User: The target is Dps DNA-binding ferritin-like protein.

Target sequence: MEQLQKAAKVAFASEFTFYLKAHFFHWNVEGINFQELHALFDTINSEVYSAIDPFAEKIRALGAYAPGSNSRFSVLSQINDETSVKPAEAMVAELLQDSDNMVKVLKRVYDMAEVAGEHGFSNFLAERMDAHRKHSWQLRATSK

Starting nanobody: EVQLVESGGGLVQAGGSLRLSCVASGIITDTDLLAWYRQPPGNERDWVATIYKGKIWYADSVKGRFTVSRDNAKNTLYLQMNSLEPEDTATYYCWDQQHNIWGQGTLVTVSS

The two are predicted to dock like this:
Amino acid sequence: MEQLQKAAKVAFASEFTFYLKAHFFHWNVEGINFQELHALFDTINSEVYSAIDPFAEKIRALGAYAPGSNSRFSVLSQINDETSVKPAEAMVAELLQDSDNMVKVLKRVYDMAEVAGEHGFSNFLAERMDAHRKHSWQLRATSK
Amino acid sequence: EVQLVESGGGLVQAGGSLRLSCVASGIITDTDLLAWYRQPPGNERDWVATIYKGKIWYADSVKGRFTVSRDNAKNTLYLQMNSLEPEDTATYYCWDQQHNIWGQGTLVTVSS
């Protein structure tokens, strides 16, 4: 249980960091593909943001407090906290790699949840993995 | 499990050159997004360059002066820095996005 709670907090912080980065890129993207990238990054950040509250509540249901501070997210996250504006293609490449990494991070928590018999939580994690697979598909297609 | 170690930093006069290396303990491939960042003294970490699938992007401040390359056989990312200016003084870090790891950094000091 303690290891599952810790892994869940890592994945949660990573989702929040991913959301913020996608939103940050949505605000600052430039170039000939602005319109479609601005819209794509908005779709992605909005989808991830919508999962933040449910994810925190899953952590509460496991019997742990959800982390809720910038300093805690920075320590826990497996997604780099990006501070730089980059060319649009570099933004797409970074988010693609982050989305693929999110699937790996979520998979690790999913496997722990399955071993622990937390099937409601593993179902939620599977939905999060599926969402990031879709993000990765769209970002990969955009990077071609 | 992958670790990154930067080297090649030092003191150099303005107009000079340095070559930084970032050696990975695990295998890195063209599908890995690798980047150089730098942190000037007392400032936030700034992006320098990214390499991904053979494409390379540079910050405007270094474009034309800095060149990124990689040697997959040696698991090494390079940053060739030419025409160095005092404003290039910083600790330089490499980053492997796939593993979400940073090196410890290597200090570059450019004297006027």

Expert: Every structure and binding effect discussed here is computed, not measured.

User: What happens when the binder swaps leucine 33 to phenylalanine, lysine 55 to leucine and tryptophan 57 to arginine?

Expert: It is predicted to bind far worse, so the start remains the running best. Originally, binder Leu33 rests against target Ala93, Glu94 and Gln97, while Lys55 grazes target Ser143. Binder Trp57 covers target Glu89, Ala90 and Ala93, hydrogen-bonding to the glutamate. The variant has no reliable placement, and no single swap can be blamed.

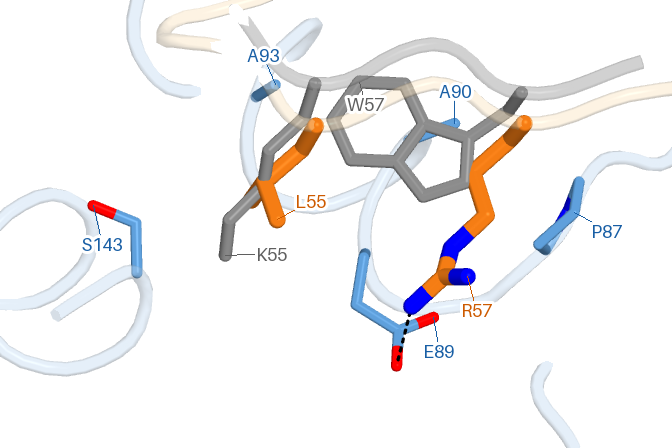
Swaps tryptophan 57 to arginine and lysine 55 to leucine, old side chains gray and new orange, with target Glu89, Ala93 and Ser143 in blue. Here and below, any dashes link polar atoms that lie close in one sampled model; the text counts only contacts that most of the models share.

User: And tryptophan 95 to lysine with asparagine 100 to leucine?

Expert: Predicted binding is about the same, and neither is kept. Binder Lys95 retains contact with target Asn80, loses Glu94 and approaches the like charge of target Lys21. Binder Leu100 gives up a hydrogen bond to target Gln78 but reaches Asn101, which also gains a bond from binder Gln97's backbone. Gains may offset losses.

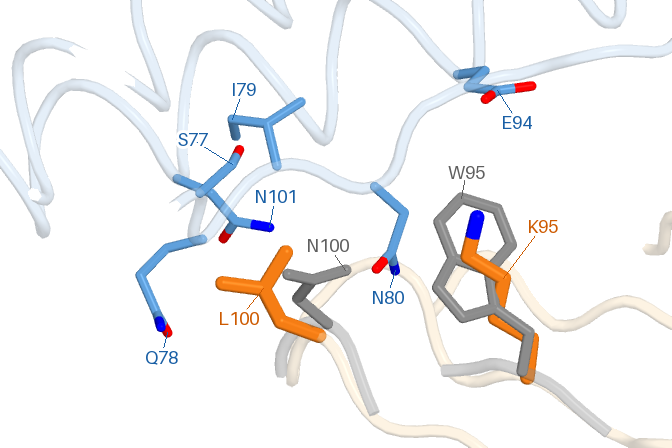
Asparagine 100 to leucine and tryptophan 95 to lysine, with target Gln78, Asn80 and Glu94.

User: Threonine 31 to alanine with leucine 33 to tryptophan?

Expert: The pair is predicted to bind worse and is dropped. Binder position 31 loses its backbone hydrogen bond to target Gln97, and Trp33 misses target Glu94. Binder Trp57 also loses its bond to target Glu89, perhaps because the added bulk shifts the fit.

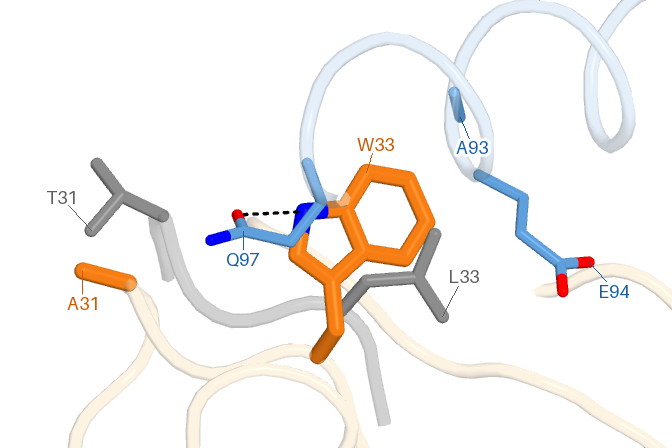
Leucine 33 to tryptophan and threonine 31 to alanine, with target Ala93, Glu94 and Gln97.

User: What about binder glutamine 97 to asparagine, in CDR3?

Expert: Predicted to bind better, this becomes the running best. Binder Asn97 keeps the hydrogen bond to target Asp98, adds one to target Gln97 and bonds through its backbone to target Asn101. The backbones of binder Leu33 and Gln98 now bond to target Gln97 too, although some packing there disappears. The shorter amide may let the loops settle against this polar stretch of helix.

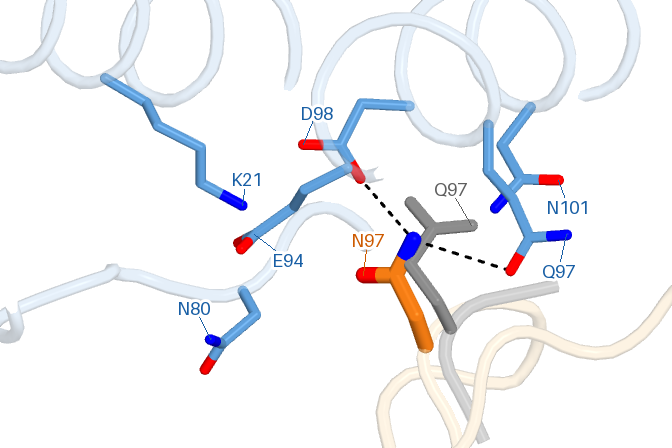
Glutamine 97 to asparagine, with target Gln97, Asp98 and Asn101.

User: This round swaps tyrosine 52 to histidine, tryptophan 57 to arginine and asparagine 97 to serine. What follows?

Expert: The variant is predicted to bind far worse, so the running best stands. The original residues touch target Ala93, Glu89 and Asp98, among others. Their replacements yield no dependable pose to explain the drop.

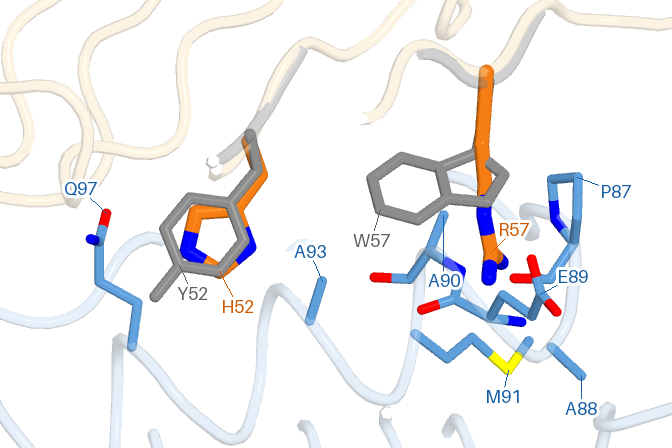
Tryptophan 57 to arginine and tyrosine 52 to histidine, overlaid on the earlier pose with target Glu89 and Ala93.

User: Threonine 31 to serine?

Expert: Predicted binding is essentially unchanged, and threonine stays. Either CDR1 residue bonds to target Gln97 through its backbone, so the methyl group seems dispensable.

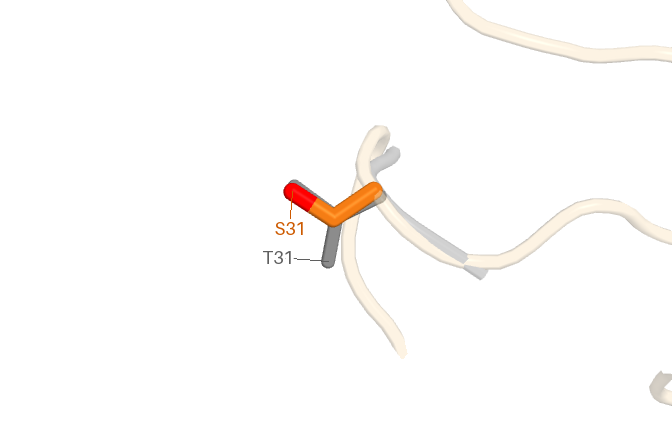
Threonine 31 to serine, with no target residue near enough to draw.

User: Aspartate 32 to asparagine?

Expert: The prediction is level, so aspartate remains. Charged or neutral, this CDR1 residue only brushes target Gln97.

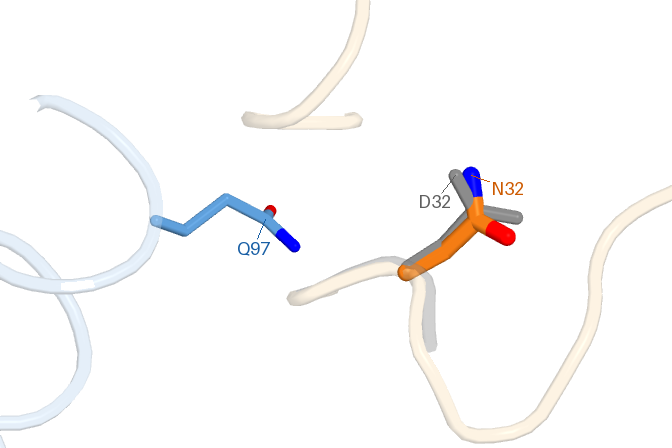
Aspartate 32 to asparagine, with target Gln97.

User: Aspartate 32 to tyrosine with leucine 33 to valine?

Expert: This is predicted to bind about as well and is not kept. Binder Tyr32 stays peripheral. Val33 preserves the backbone bond to target Gln97 and contact with Ala93, while trading packing on target Glu94 for Gln97. A smaller aliphatic side chain appears tolerable.

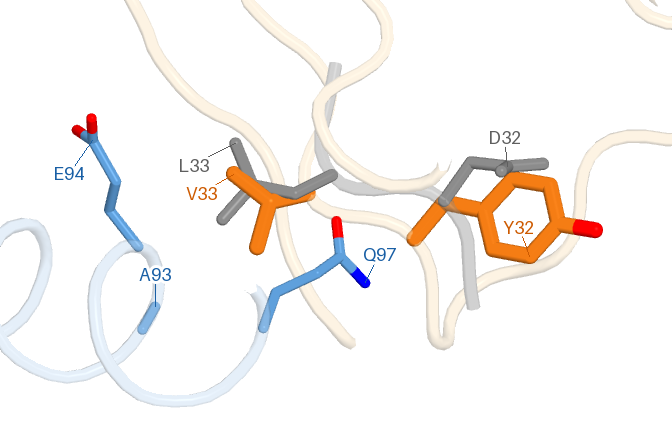
Leucine 33 to valine and aspartate 32 to tyrosine, with target Ala93, Glu94 and Gln97.

User: Leucine 33 to methionine?

Expert: No real change is predicted, and leucine stays. Methionine, also hydrophobic, still lies against target Ala93 and Glu94. The binder loses backbone bonds to target Gln97 and Asn101, and the contacts don't explain why that costs so little.

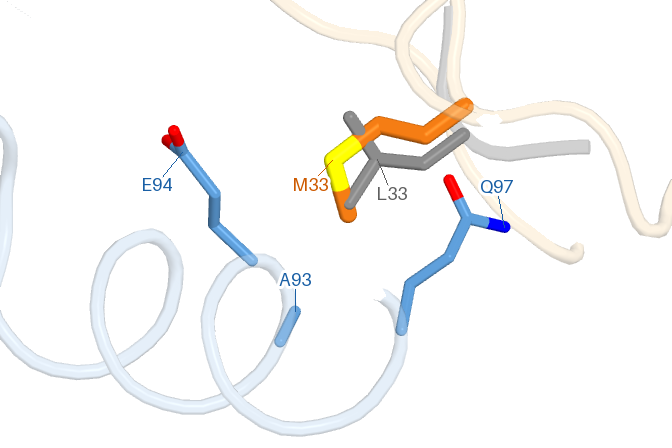
Leucine 33 to methionine, with target Ala93, Glu94 and Gln97.

User: Leucine 33 to tyrosine, tryptophan 57 to tyrosine and asparagine 97 to leucine?

Expert: That combination is predicted to bind worse and is discarded. Binder Tyr33 gains hydrogen bonds to target Lys86 and Glu94, but Tyr57 lacks tryptophan's bond to target Glu89 and its reach to Ala93. With binder Leu97, the bonds to target Gln97, Asp98 and Asn101 vanish. Leucine's nonpolar side chain plausibly suits that patch poorly.

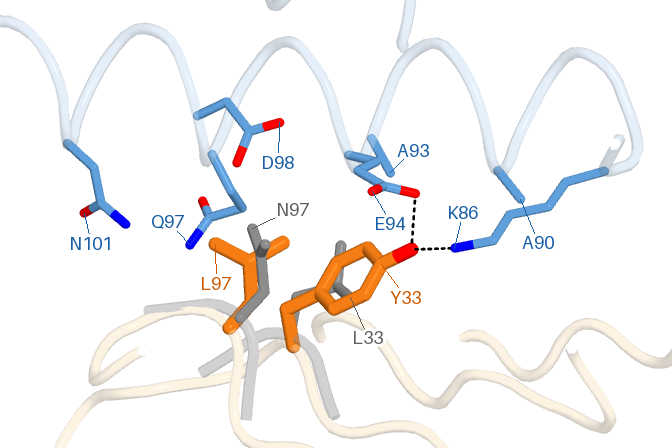
Leucine 33 to tyrosine and asparagine 97 to leucine, with target Lys86, Glu94, Gln97 and Asp98.

User: Threonine 31 to serine with glutamine 98 to tyrosine?

Expert: The result is predicted to bind better, and both swaps enter the running best. Both positions keep their backbone bonds to target Gln97. In CDR3, Tyr98 also leans on that residue and adds a backbone bond to target Lys104. Since serine alone is neutral, tyrosine probably supplies the gain, perhaps through its broad ring.

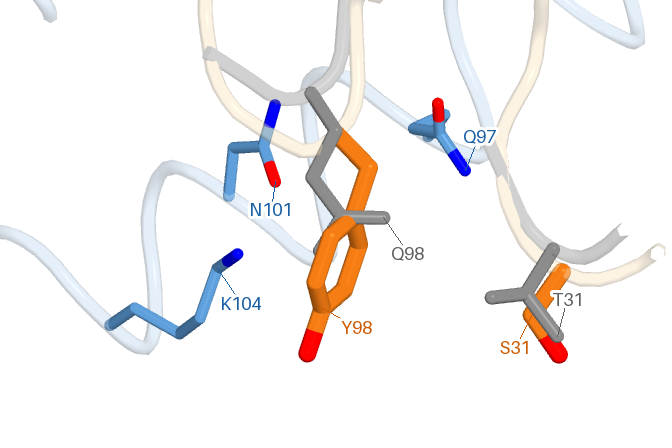
Glutamine 98 to tyrosine and threonine 31 to serine, with target Gln97 and Lys104.

User: How does a round with leucine 34 to methionine and asparagine 100 to glutamine go?

Expert: It gives a design predicted to bind worse, so neither is kept. Binder position 34 has no lasting target contact either way. The longer Gln100 moves its hydrogen bond from the backbone of target Gln78 to that of Asn80. That could be less favorable, or methionine could disturb the binder internally.

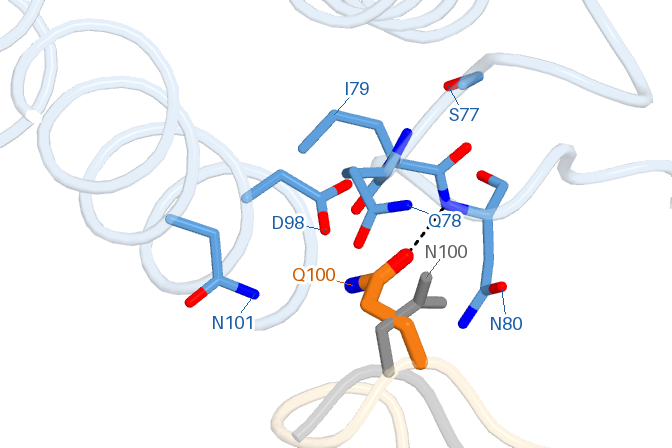
Asparagine 100 to glutamine, with target Gln78, Ile79 and Asn80.

User: Serine 31 to asparagine with aspartate 32 to asparagine?

Expert: Predicted binding holds steady, as does the running best. Both positions meet target Gln97 as before. Binder Tyr98 loses its backbone bond to target Lys104, suggesting that bond is not decisive.

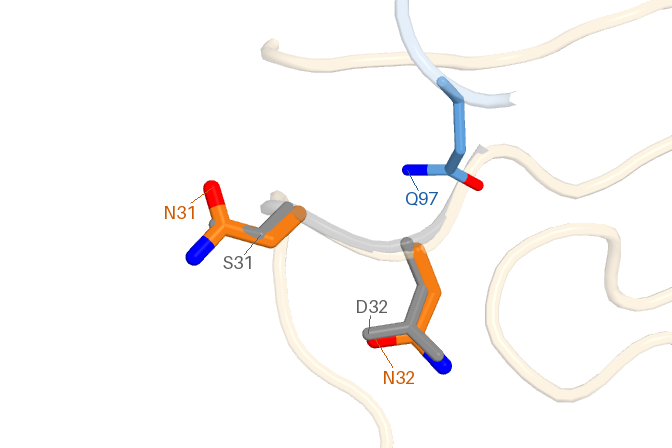
Serine 31 to asparagine and aspartate 32 to asparagine, with target Gln97.

User: Aspartate 32 to asparagine, tyrosine 52 to phenylalanine and lysine 53 to glutamate?

Expert: This design is predicted to bind better, and all three carry forward. In CDR2, Phe52 sheds the hydroxyl and touches target Leu96 as well as Ala93, both nonpolar. Where binder Lys53 has no stable partner, the oppositely charged Glu53 forms a salt bridge with target Arg140. Binder Asn32 stays peripheral and is neutral alone, so the CDR2 swaps likely matter, though their shares cannot be separated.

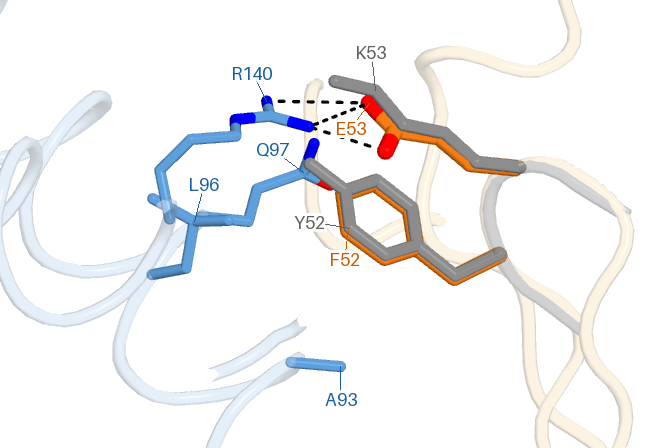
Tyrosine 52 to phenylalanine and lysine 53 to glutamate, with target Ala93, Leu96 and Arg140.

User: Serine 31 to threonine?

Expert: The two are predicted to bind alike, so serine remains. The backbone bond to target Gln97 persists.

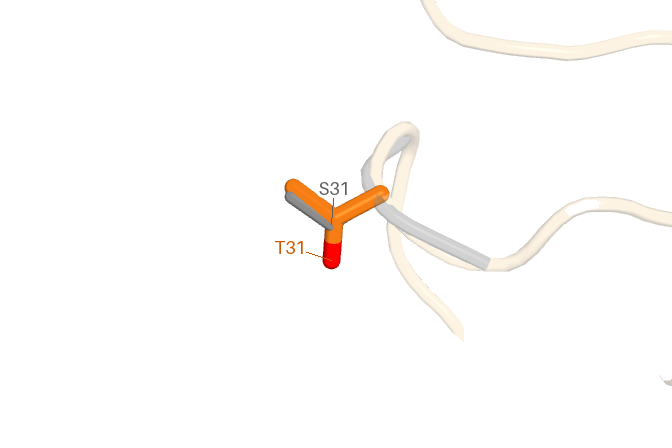
Serine 31 to threonine, with no target residue within drawing range.

User: Leucine 33 to glycine with tryptophan 95 to leucine?

Expert: Predicted to bind worse, this pair is set aside. Binder Gly33 keeps its backbone bond but has no side chain to cover target Ala93, Glu94 and Gln97. Binder Leu95 still touches target Asn80 but no longer Glu94. Shrinking both may leave the helix underpacked.

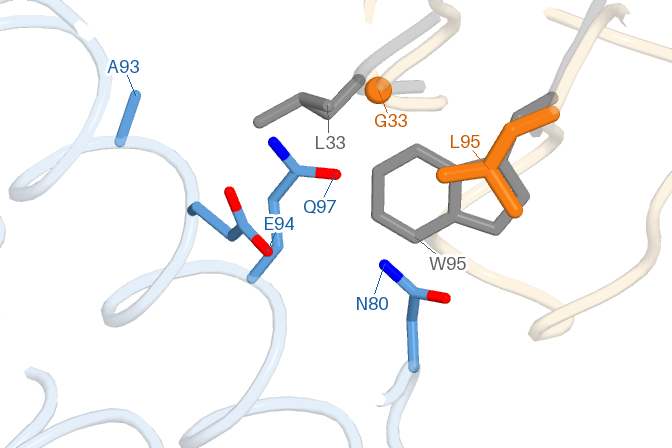
Leucine 33 to glycine and tryptophan 95 to leucine, with target Asn80, Ala93 and Glu94.

User: Which design is best overall?

Expert: The one carrying Ser31, Asn32, Phe52, Glu53, Asn97 and Tyr98. It is predicted to bind far better than the start, with a confidently modelled interface.

Final sequence: EVQLVESGGGLVQAGGSLRLSCVASGIITDSNLLAWYRQPPGNERDWVATIFEGKIWYADSVKGRFTVSRDNAKNTLYLQMNSLEPEDTATYYCWDNYHNIWGQGTLVTVSS

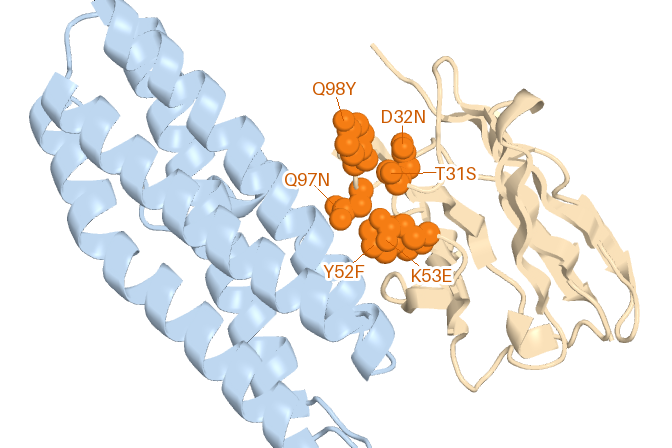
The final complex, target pale blue and binder pale orange, with changed side chains as orange spheres.

User: What does this target want from a binder?

Expert: The predictions favor a short amide at binder position 97 for target Gln97, Asp98 and Asn101, with tyrosine beside it at 98. Around target Ala93, they favor a medium aliphatic residue at binder position 33 and tryptophan at 57. Binder Phe52 and Glu53 together offer a nonpolar ring for target Leu96 and an acid for Arg140.

Binder Trp95 and Asn100 contact target Asn80 and Gln78, though a joint replacement is tolerated. Framework Tyr37 and Trp47, never varied, hold the target loop around Lys86. Binder positions 31 and 32 accept several polar side chains.

Designs with aromatics or glycine at 33, arginine or tyrosine at 57, leucine or serine at 97, or glutamine at 100 are predicted to bind worse, although each of those warnings comes from combined swaps.